# Reading the interface of a minibinder against a DNA repair methyltransferase

The target is a methylated-DNA--protein-cysteine methyltransferase from Eubacteriales, and the binder is a helical protein of 63 residues. Every structure and every effect on binding described here comes from computation, not experiment.

Target sequence: MAFFIFSWYAIKKEGYGMFRAEYCSPLGMLTLASDGKALWGLWIKGQKYFGASLSVADFPLKDCGVFQEAFLWLDAYFAGKRPECAHLPLHLSGTDFQQAVWRILCEIPYGQTRTYGTIAKALVESALYKRMSPQAVGAAIGRNPIGIIVPCHRVIGLGGNVTGYAAGVEKKLFLLRHEGVDCSSLFLPKWID

Starting binder: SVVERYAELYLKNLKKMGDSEAERFLRHMLKRYGRRRLRKFIAYMRKKGYRKYAEIALKILKE

Backbone model:
């Protein structure tokens, strides 16, 4: 009884038991959030939906094992290695639909891309949904709480259209080029974020 | 190293920051990459004509 009340109150009210950390990257400062058990967030400074619905600025700067694992993952990634997100304990806070989309993203191999339509088809084929629009998939992808590690940057538009990245198309192109994706056939929309 | 590979992007990021944010970023670079690599980055910034950030990083190294 007391343990349950203490845990619930601490998590709900002030982000008690939540920590944040910062990581300097080629994309700028990254902010990470964790409850000590799983990684809840990774955001690029200035991105859309920074912090999701969490009051991340109120979380204490405090080290934890999850952050150390995430730092090693990020070190390996930016050094040109191919770490897998399955090696990290992730907490994907979102609707059932969002979580289904984000789990499909985690299956896209390093250096490969998928289209929004392909992901929409996968959701229908899994019998979770009778119909699915690429636009609905795109909205869920834009809300990805764990950037880079959950690889939303690997999703592109039909015909190679590079659109829709919470941190902007320039950073999306950086990540794709870093992974060795052939960007010569990719193009930017005329109105880009 | 990552710092050498992406030195231009690190400097581009610093140029968008205010002084206190830039200092915090440089402190993170010291913690992550160590003194030797930060010294190399300082030399790079001086070569590119950005002495303010190089002086901030030098102050951090002297602490």
């Amino acid at each position: 009884m007391a343990f349950f009340i203490f845990s619930w109150y601490a998590i709900k009210k002030e982000g008690y038991g939540m920590f944040r950390a910062e990581y300097c990257s080629p994309l700028g400062m990254l902010t990470l959030a964790s409850d000590g058990k799983a990684l809840w967030g990774l955001w690029i400074k200035g991105q859309k939906y920074f912090g999701a619905s969490l009051s991340v600025a109120d979380f204490p700067l405090k080290d934890c094992g999850v952050f150390q694992e995430a730092f090693l993952w990020l070190d390996a990634y930016f050094a040109g290695k191919r770490p897998e997100c399955a090696h990290l304990p992730l907490h994907l806070s979102g609707t059932d639909f969002q979580q289904a989309v984000w789990r499909i993203l985690c299956e896209i191999p390093y250096g490969q891309t998928r289209t929004y339509g392909t992901i929409a088809k996968a959701l229908v084929e899994s019998a979770l949904y009778k119909r699915m629009s690429p636009q609905a998939v795109g909205a869920a992808i834009g809300r990805n709480p764990i950037g880079i590690i959950v690889p939303c940057h690997r999703v592109i538009g039909l015909g190679g259209n590079v659109t829709g990245y919470a941190a902007g198309v320039e950073k999306k192109l950086f990540l794709l080029r870093h992974e060795g994706v052939d960007c010569s056939s990719l193009f930017l929309p005329k109105w880009i974020d | 190293s990552v710092v050498e590979r992406y030195a231009e992007l690190y400097l581009k990021n610093l140029k968008k920051m205010g002084d206190s944010e830039a200092e915090r970023f440089l402190r993170h670079m010291l913690k992550r990459y160590g003194r030797r690599r930060l010294r190399k980055f300082i030399a790079y910034m001086r070569k590119k004509g950005y002495r303010k950030y190089a002086e901030i990083a030098l102050k951090i190294l002297k602490e």

The binder meets the target with two helices. On the first, V2 rests against the target's F78 and A79, while Y6, L9, Y10 and N13 gather around the target's S25–G28 loop, with Y6 and L9 also reaching its F174. On the second, F25, H28, M29 and R32 cover the target strand around C24, and E21, R24 and R32 form salt bridges with the target's K45, E22 and D75, respectively.

Each candidate is made from, and compared with, the baseline: the best design so far.

## 1. F25→Y/R32→L

Is F25→Y/R32→L harmful or helpful to the complex? Very harmful, by prediction. In the baseline, F25 lies against the target's C24, G28 and M29, while R32 touches its Y23, C24 and F71 and pairs with D75. The candidate adds a hydroxyl to a largely nonpolar contact and removes a charge. It cannot be placed reliably on the target, so we cannot apportion the blame.

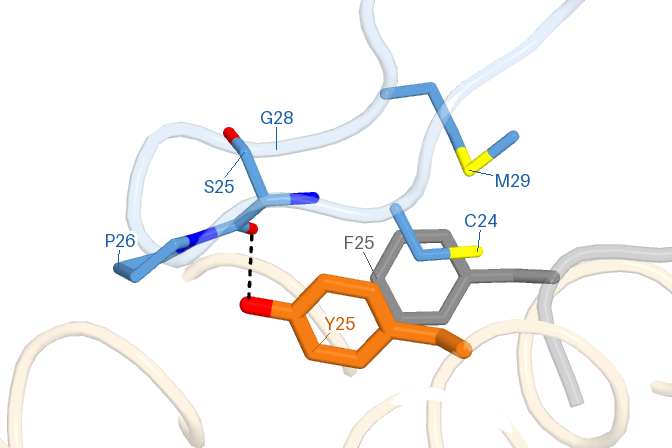
Binder F25→Y near target C24, S25, P26, G28 and M29, with the old side chain gray, the new one orange and target residues blue. In every panel, a dashed line is a polar contact in that particular model; a bond that most other predictions lack is treated as absent in the text.

## 2. E21→A/Y33→Q

Following E21→A/Y33→Q, how does the binder compare with the baseline? It is predicted to bind far worse. Alanine gives up the salt bridge to the target's K45, and glutamine loses the faint contact Y33 had with target C24. The missing charge pair is a plausible cause, though neither mutation is tested alone.

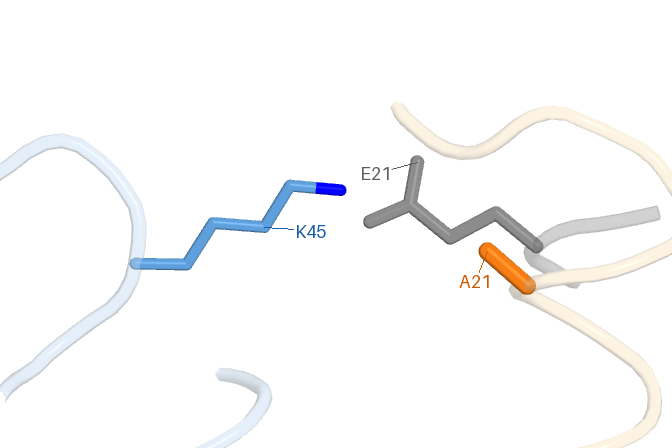
Binder E21→A beside target K45.

## 3. H28→V

Would the H28→V candidate bind less well than the baseline? No, it is predicted to bind better. Histidine donates a hydrogen bond to the target's E22 and touches its C24 and M29. Valine forfeits that bond but still touches these residues and adds Y23. The first helix gains too, with R5 bonding to the backbone of target A79. A compact, nonpolar side chain probably lets the binder settle more closely. This becomes the baseline.

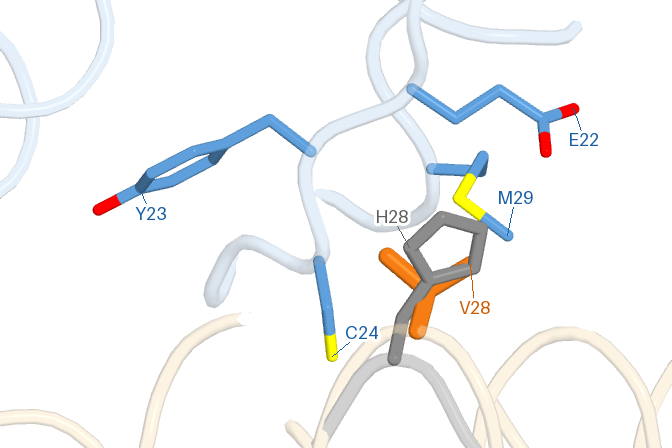
Binder H28→V with target E22, Y23, C24 and M29.

## 4. L9→H/R32→N

Is the L9→H/R32→N candidate predicted to bind more strongly? Yes, it appears to. Histidine keeps leucine's contact with the target's F174 and also reaches P26. Asparagine gives up arginine's contact with target F71, stays against Y23 and hydrogen-bonds to the backbone of C24. A short amide suits the exposed edge of a strand, but the gain belongs to the pair, and both mutations are carried forward.

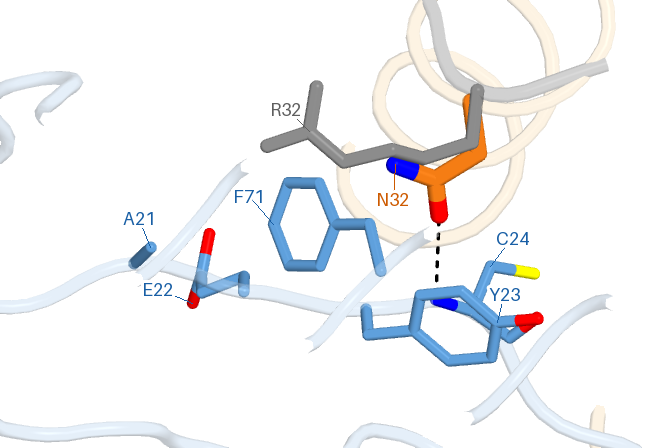
Binder R32→N with target A21, E22, Y23, C24 and F71.

## 5. Y6→N/F25→Y

Does Y6→N/F25→Y harm or help the complex? The prediction is that it does great harm. Y6 spans the target's P26, F174 and H178; asparagine keeps only P26 and bonds to the backbone of F78. At binder position 25, tyrosine bonds to the backbone of target S25 but loses M29. The new hydrogen bonds evidently fail to repay what is lost.

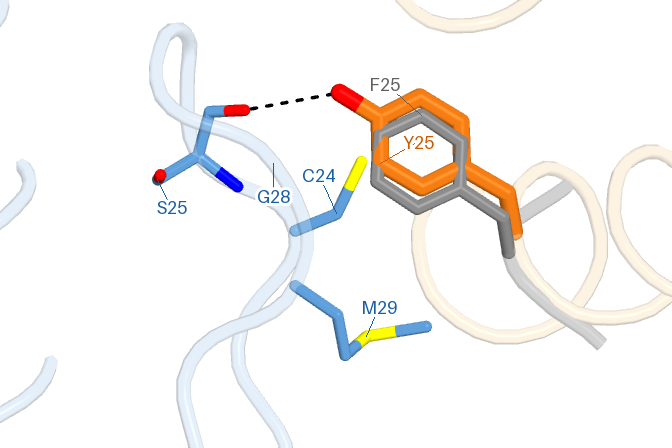
Binder F25→Y with target C24, S25, G28 and M29.

## 6. Y6→L/H9→L

After Y6→L/H9→L, where does the binder stand against the baseline? Its modelled binding is much weaker. L6 touches only the target's P26, abandoning F174 and the hydrogen bond to H178, while L9 keeps the same partners as histidine. Binder V2 and R5 lose contacts as well, suggesting that the start of the first helix has loosened.

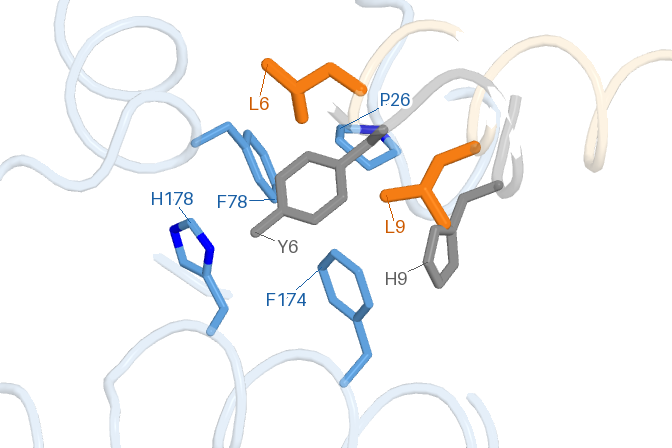
Binder Y6→L/H9→L with target P26, F78, F174 and H178.

## 7. Y6→L/Y33→K

Would Y6→L/Y33→K weaken binding relative to the baseline? No, the candidate is predicted to bind about as well. L6 again loses the target's F174 and H178, though now it touches F78 as well as P26. K33 preserves tyrosine's hydrogen bonds to target Y23 and the C24 backbone and adds a salt bridge with D75. That bridge may offset a loss at position 6, and keeping H9 may also matter. The baseline stays.

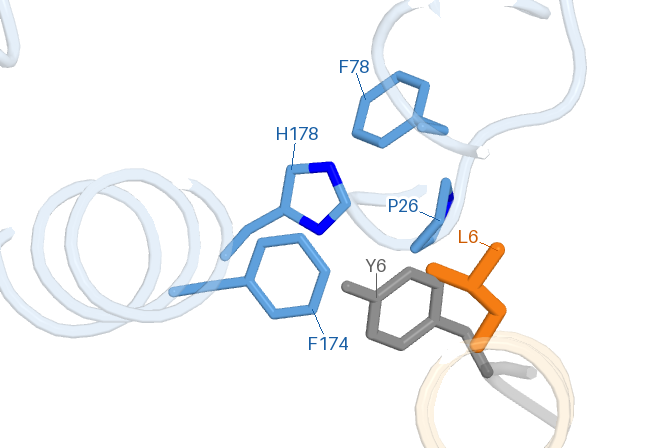
Binder Y6→L with target P26, F78, F174 and H178.

## 8. R5→E/Y6→N/N13→P

Does R5→E/Y6→N/N13→P give stronger predicted binding? No, it appears far weaker. E5 loses arginine's bond to the backbone of target A79, and N6 merely grazes the target's F78. P13 touches target G28 but cannot donate asparagine's hydrogen bond to the P26 backbone. Proline also tends to disrupt helices, so there are several possible causes.

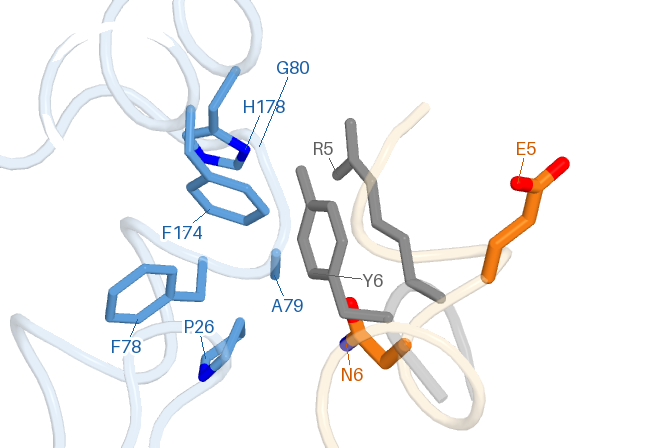
Binder Y6→N and R5→E with target P26, F78, A79, G80, F174 and H178.

## 9. V2→R/Y6→N/Y33→K

Is V2→R/Y6→N/Y33→K harmful or helpful? Neither; it is computed to be roughly neutral. R2 leaves the target's P26 and F78 for G80 and H178, bonding to the latter's backbone. N6 trades tyrosine's reach for a bond to the target's F78 backbone, and K33 again pairs with D75. Binder R5 and Y10 lose their bonds to the target backbone, so gains and losses seem to cancel. Nothing is carried forward.

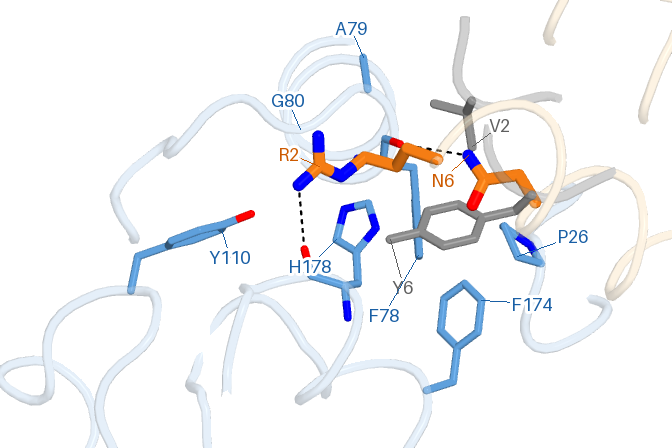
Binder V2→R and Y6→N with target P26, F78, A79, G80, Y110, F174 and H178, the old binder laid onto the new pose.

## 10. V2→T/E21→A/R24→Y

With V2→T/E21→A/R24→Y, how does binding compare with the baseline? It is predicted to be far worse. No trustworthy arrangement of the complex emerges, so we can only say what is removed: valine's nonpolar contact with the target's P26 and F78, and the salt bridges from E21 to target K45 and from R24 to target E22. E21→A has now appeared in two poor candidates, though never alone.

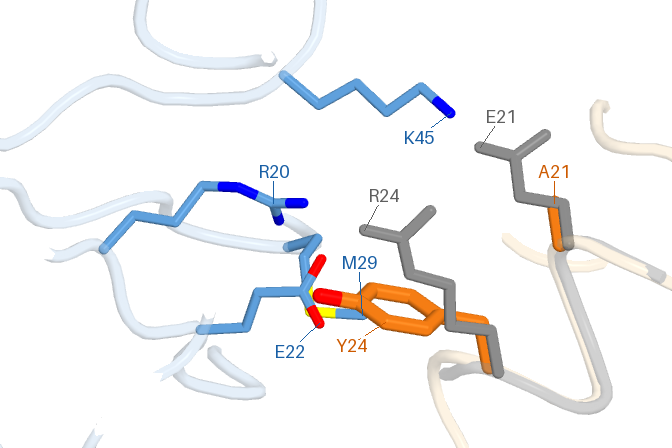
Binder R24→Y and E21→A with target R20, E22, M29 and K45, the variant laid onto the earlier design's pose.

## 11. Y6→N/R24→H/Y33→K

Would the Y6→N/R24→H/Y33→K candidate bind less well than the baseline? No, we expect it to bind better. R24 pairs with the target's E22 but sits near its like-charged R20. Histidine, mostly neutral, hydrogen-bonds to E22 and probably avoids that repulsion. N6 bonds to the target's F78 backbone and K33 pairs with D75, while binder R5 takes up the contacts with F174 and H178 that Y6 vacates.

Candidate 9 shares N6 and K33, which points toward H24, but it also carries R2, so the comparison is imperfect. All three mutations enter the baseline.

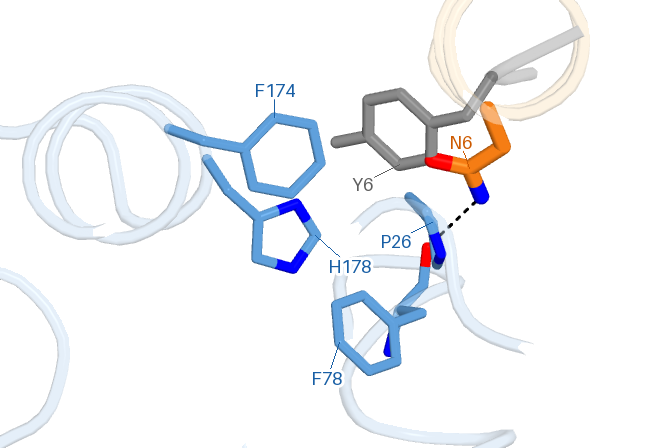
Binder Y6→N with target P26, F78, F174 and H178.

## 12. V2→Q/V28→R/K33→T

Is V2→Q/V28→R/K33→T predicted to strengthen binding? No, it appears to weaken it greatly. R28 bonds to the backbone of target E22 but loses valine's fit against Y23 and C24. T33, probably too short, lets go of the target's Y23, C24 and D75. Q2 moves from target A79 to the backbone of G80 and H178, and binder R5 loses its hold on F174 and H178.

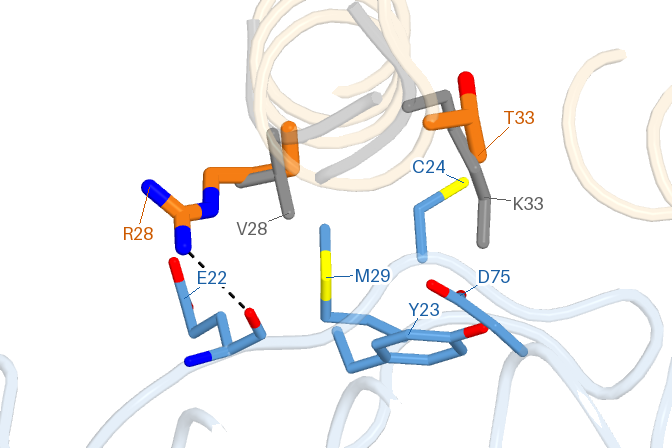
Binder V28→R and K33→T with target E22, Y23, C24, M29 and D75.

## 13. N32→I

Does N32→I hurt or help the complex? It hurts badly, in the prediction. Asparagine bonds to the backbone of the target's E22 and C24 and leans on Y23. Isoleucine's side chain cannot form hydrogen bonds and finds no lasting partner, and the binder shifts on the target. This lone mutation suggests that the short amide helps fix the second helix in place.

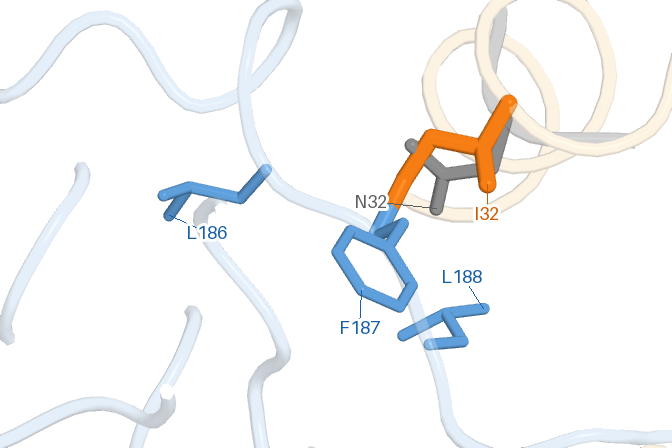
Binder N32→I with target L186, F187 and L188, the old binder laid onto the new pose.

## 14. N6→Q

Following N6→Q, how does the binder measure up to the baseline? Its predicted binding is far worse. Glutamine keeps the contact with target P26 and the bond to the F78 backbone, and even adds packing against F78, so its own contacts do not explain the drop. Binder R5, however, loses the target's F174 and H178. The extra methylene may nudge the helix enough to dislodge it.

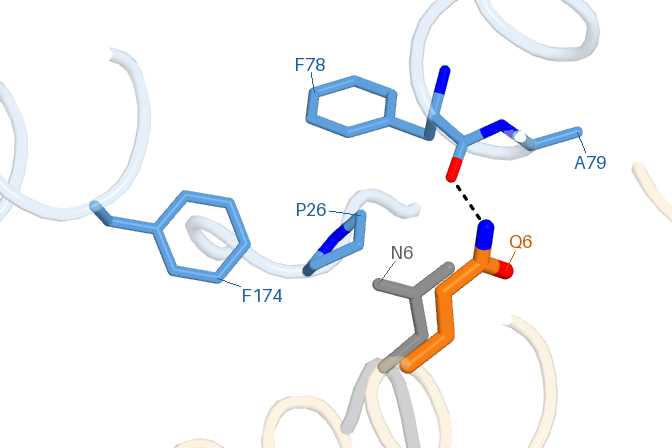
Binder N6→Q with target P26, F78, A79 and F174.

## 15. R5→H/F25→W

Would R5→H/F25→W leave the binder less able to hold the target? Yes, much less, by prediction. H5 retains the target's F174 but no longer reaches H178. W25 keeps target C24 and M29 but loses G28, and binder V28 comes away from C24. Histidine may be too short, tryptophan too bulky, or both.

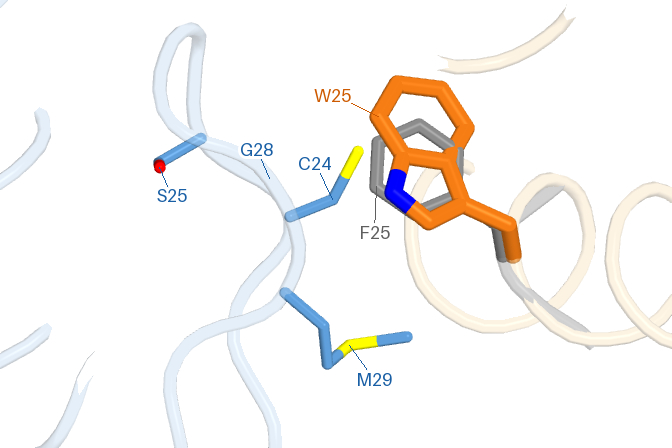
Binder F25→W with target C24, S25, G28 and M29.

## 16. E21→R

Is the E21→R candidate predicted to bind more strongly? No, it appears to bind more weakly. The salt bridge with the target's K45 gives way to two positive charges side by side. Attraction turned into repulsion is the likely reason, consistent with the poor showing of both candidates carrying A21.

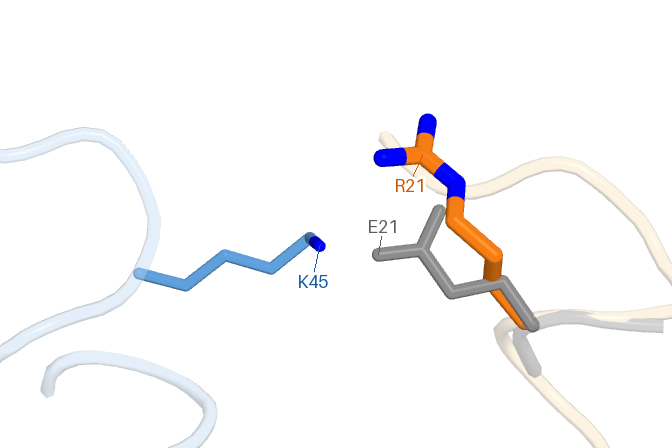
Binder E21→R beside target K45.

## 17. F25→Y/N32→I

Is F25→Y/N32→I harmful or helpful? It is predicted to be severely harmful. The binder finds no dependable position on the target. It alters the ring that lies against target C24, G28 and M29 and removes the amide that bonds to the E22 and C24 backbone. N32→I is very costly by itself, so we learn little about tyrosine's share.

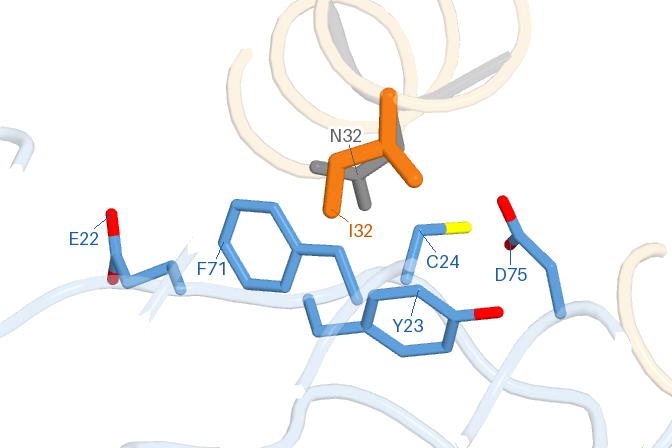
Binder N32→I with target E22, Y23, C24, F71 and D75, the variant laid onto the earlier design's pose.

## What this target wants from a binder

The best design is candidate 11, carrying Y6→N/L9→H/R24→H/H28→V/R32→N/Y33→K relative to the start. Its modelled interface is confident, and it is predicted to bind far better than the starting design.

Final binder: SVVERNAEHYLKNLKKMGDSEAEHFLRVMLKNKGRRRLRKFIAYMRKKGYRKYAEIALKILKE

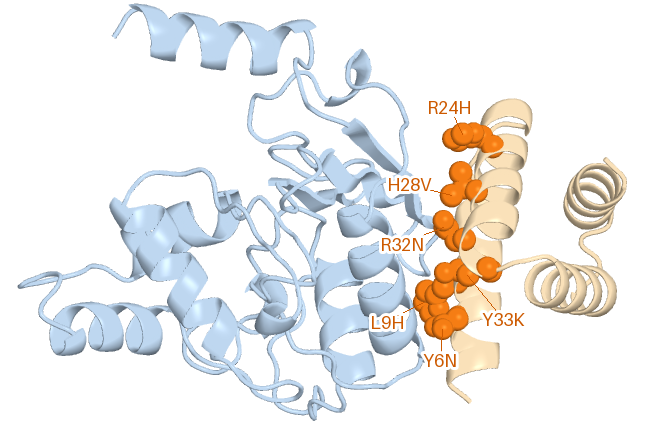
The whole final complex, with the target pale blue, the binder pale orange and the side chains that differ from the start as orange spheres.

Along the target's E22–C24 strand and M29, the predictions favor close nonpolar packing from binder F25 and a compact V28, flanked by polar groups: H24 for target E22, N32 for the strand's backbone, and K33 for Y23, the C24 backbone and D75. They also favor an acid at binder position 21, facing target K45.

On the first helix, they favor a short N6 bonded to the target's F78 backbone, in company with a long R5 reaching F174 and H178. Binder H9, Y10 and N13 surround target P26, and K12 pairs with target E170, though Y10 and K12 are never varied.

The clearest things to avoid, each predicted to weaken binding on its own, are isoleucine at binder position 32, glutamine at 6 and arginine at 21. Larger rings at 25, alanine at 21, proline at 13, arginine at 28, threonine at 33 and replacements for R5 also fare poorly in the predictions, but only alongside other mutations, so those warnings are less certain.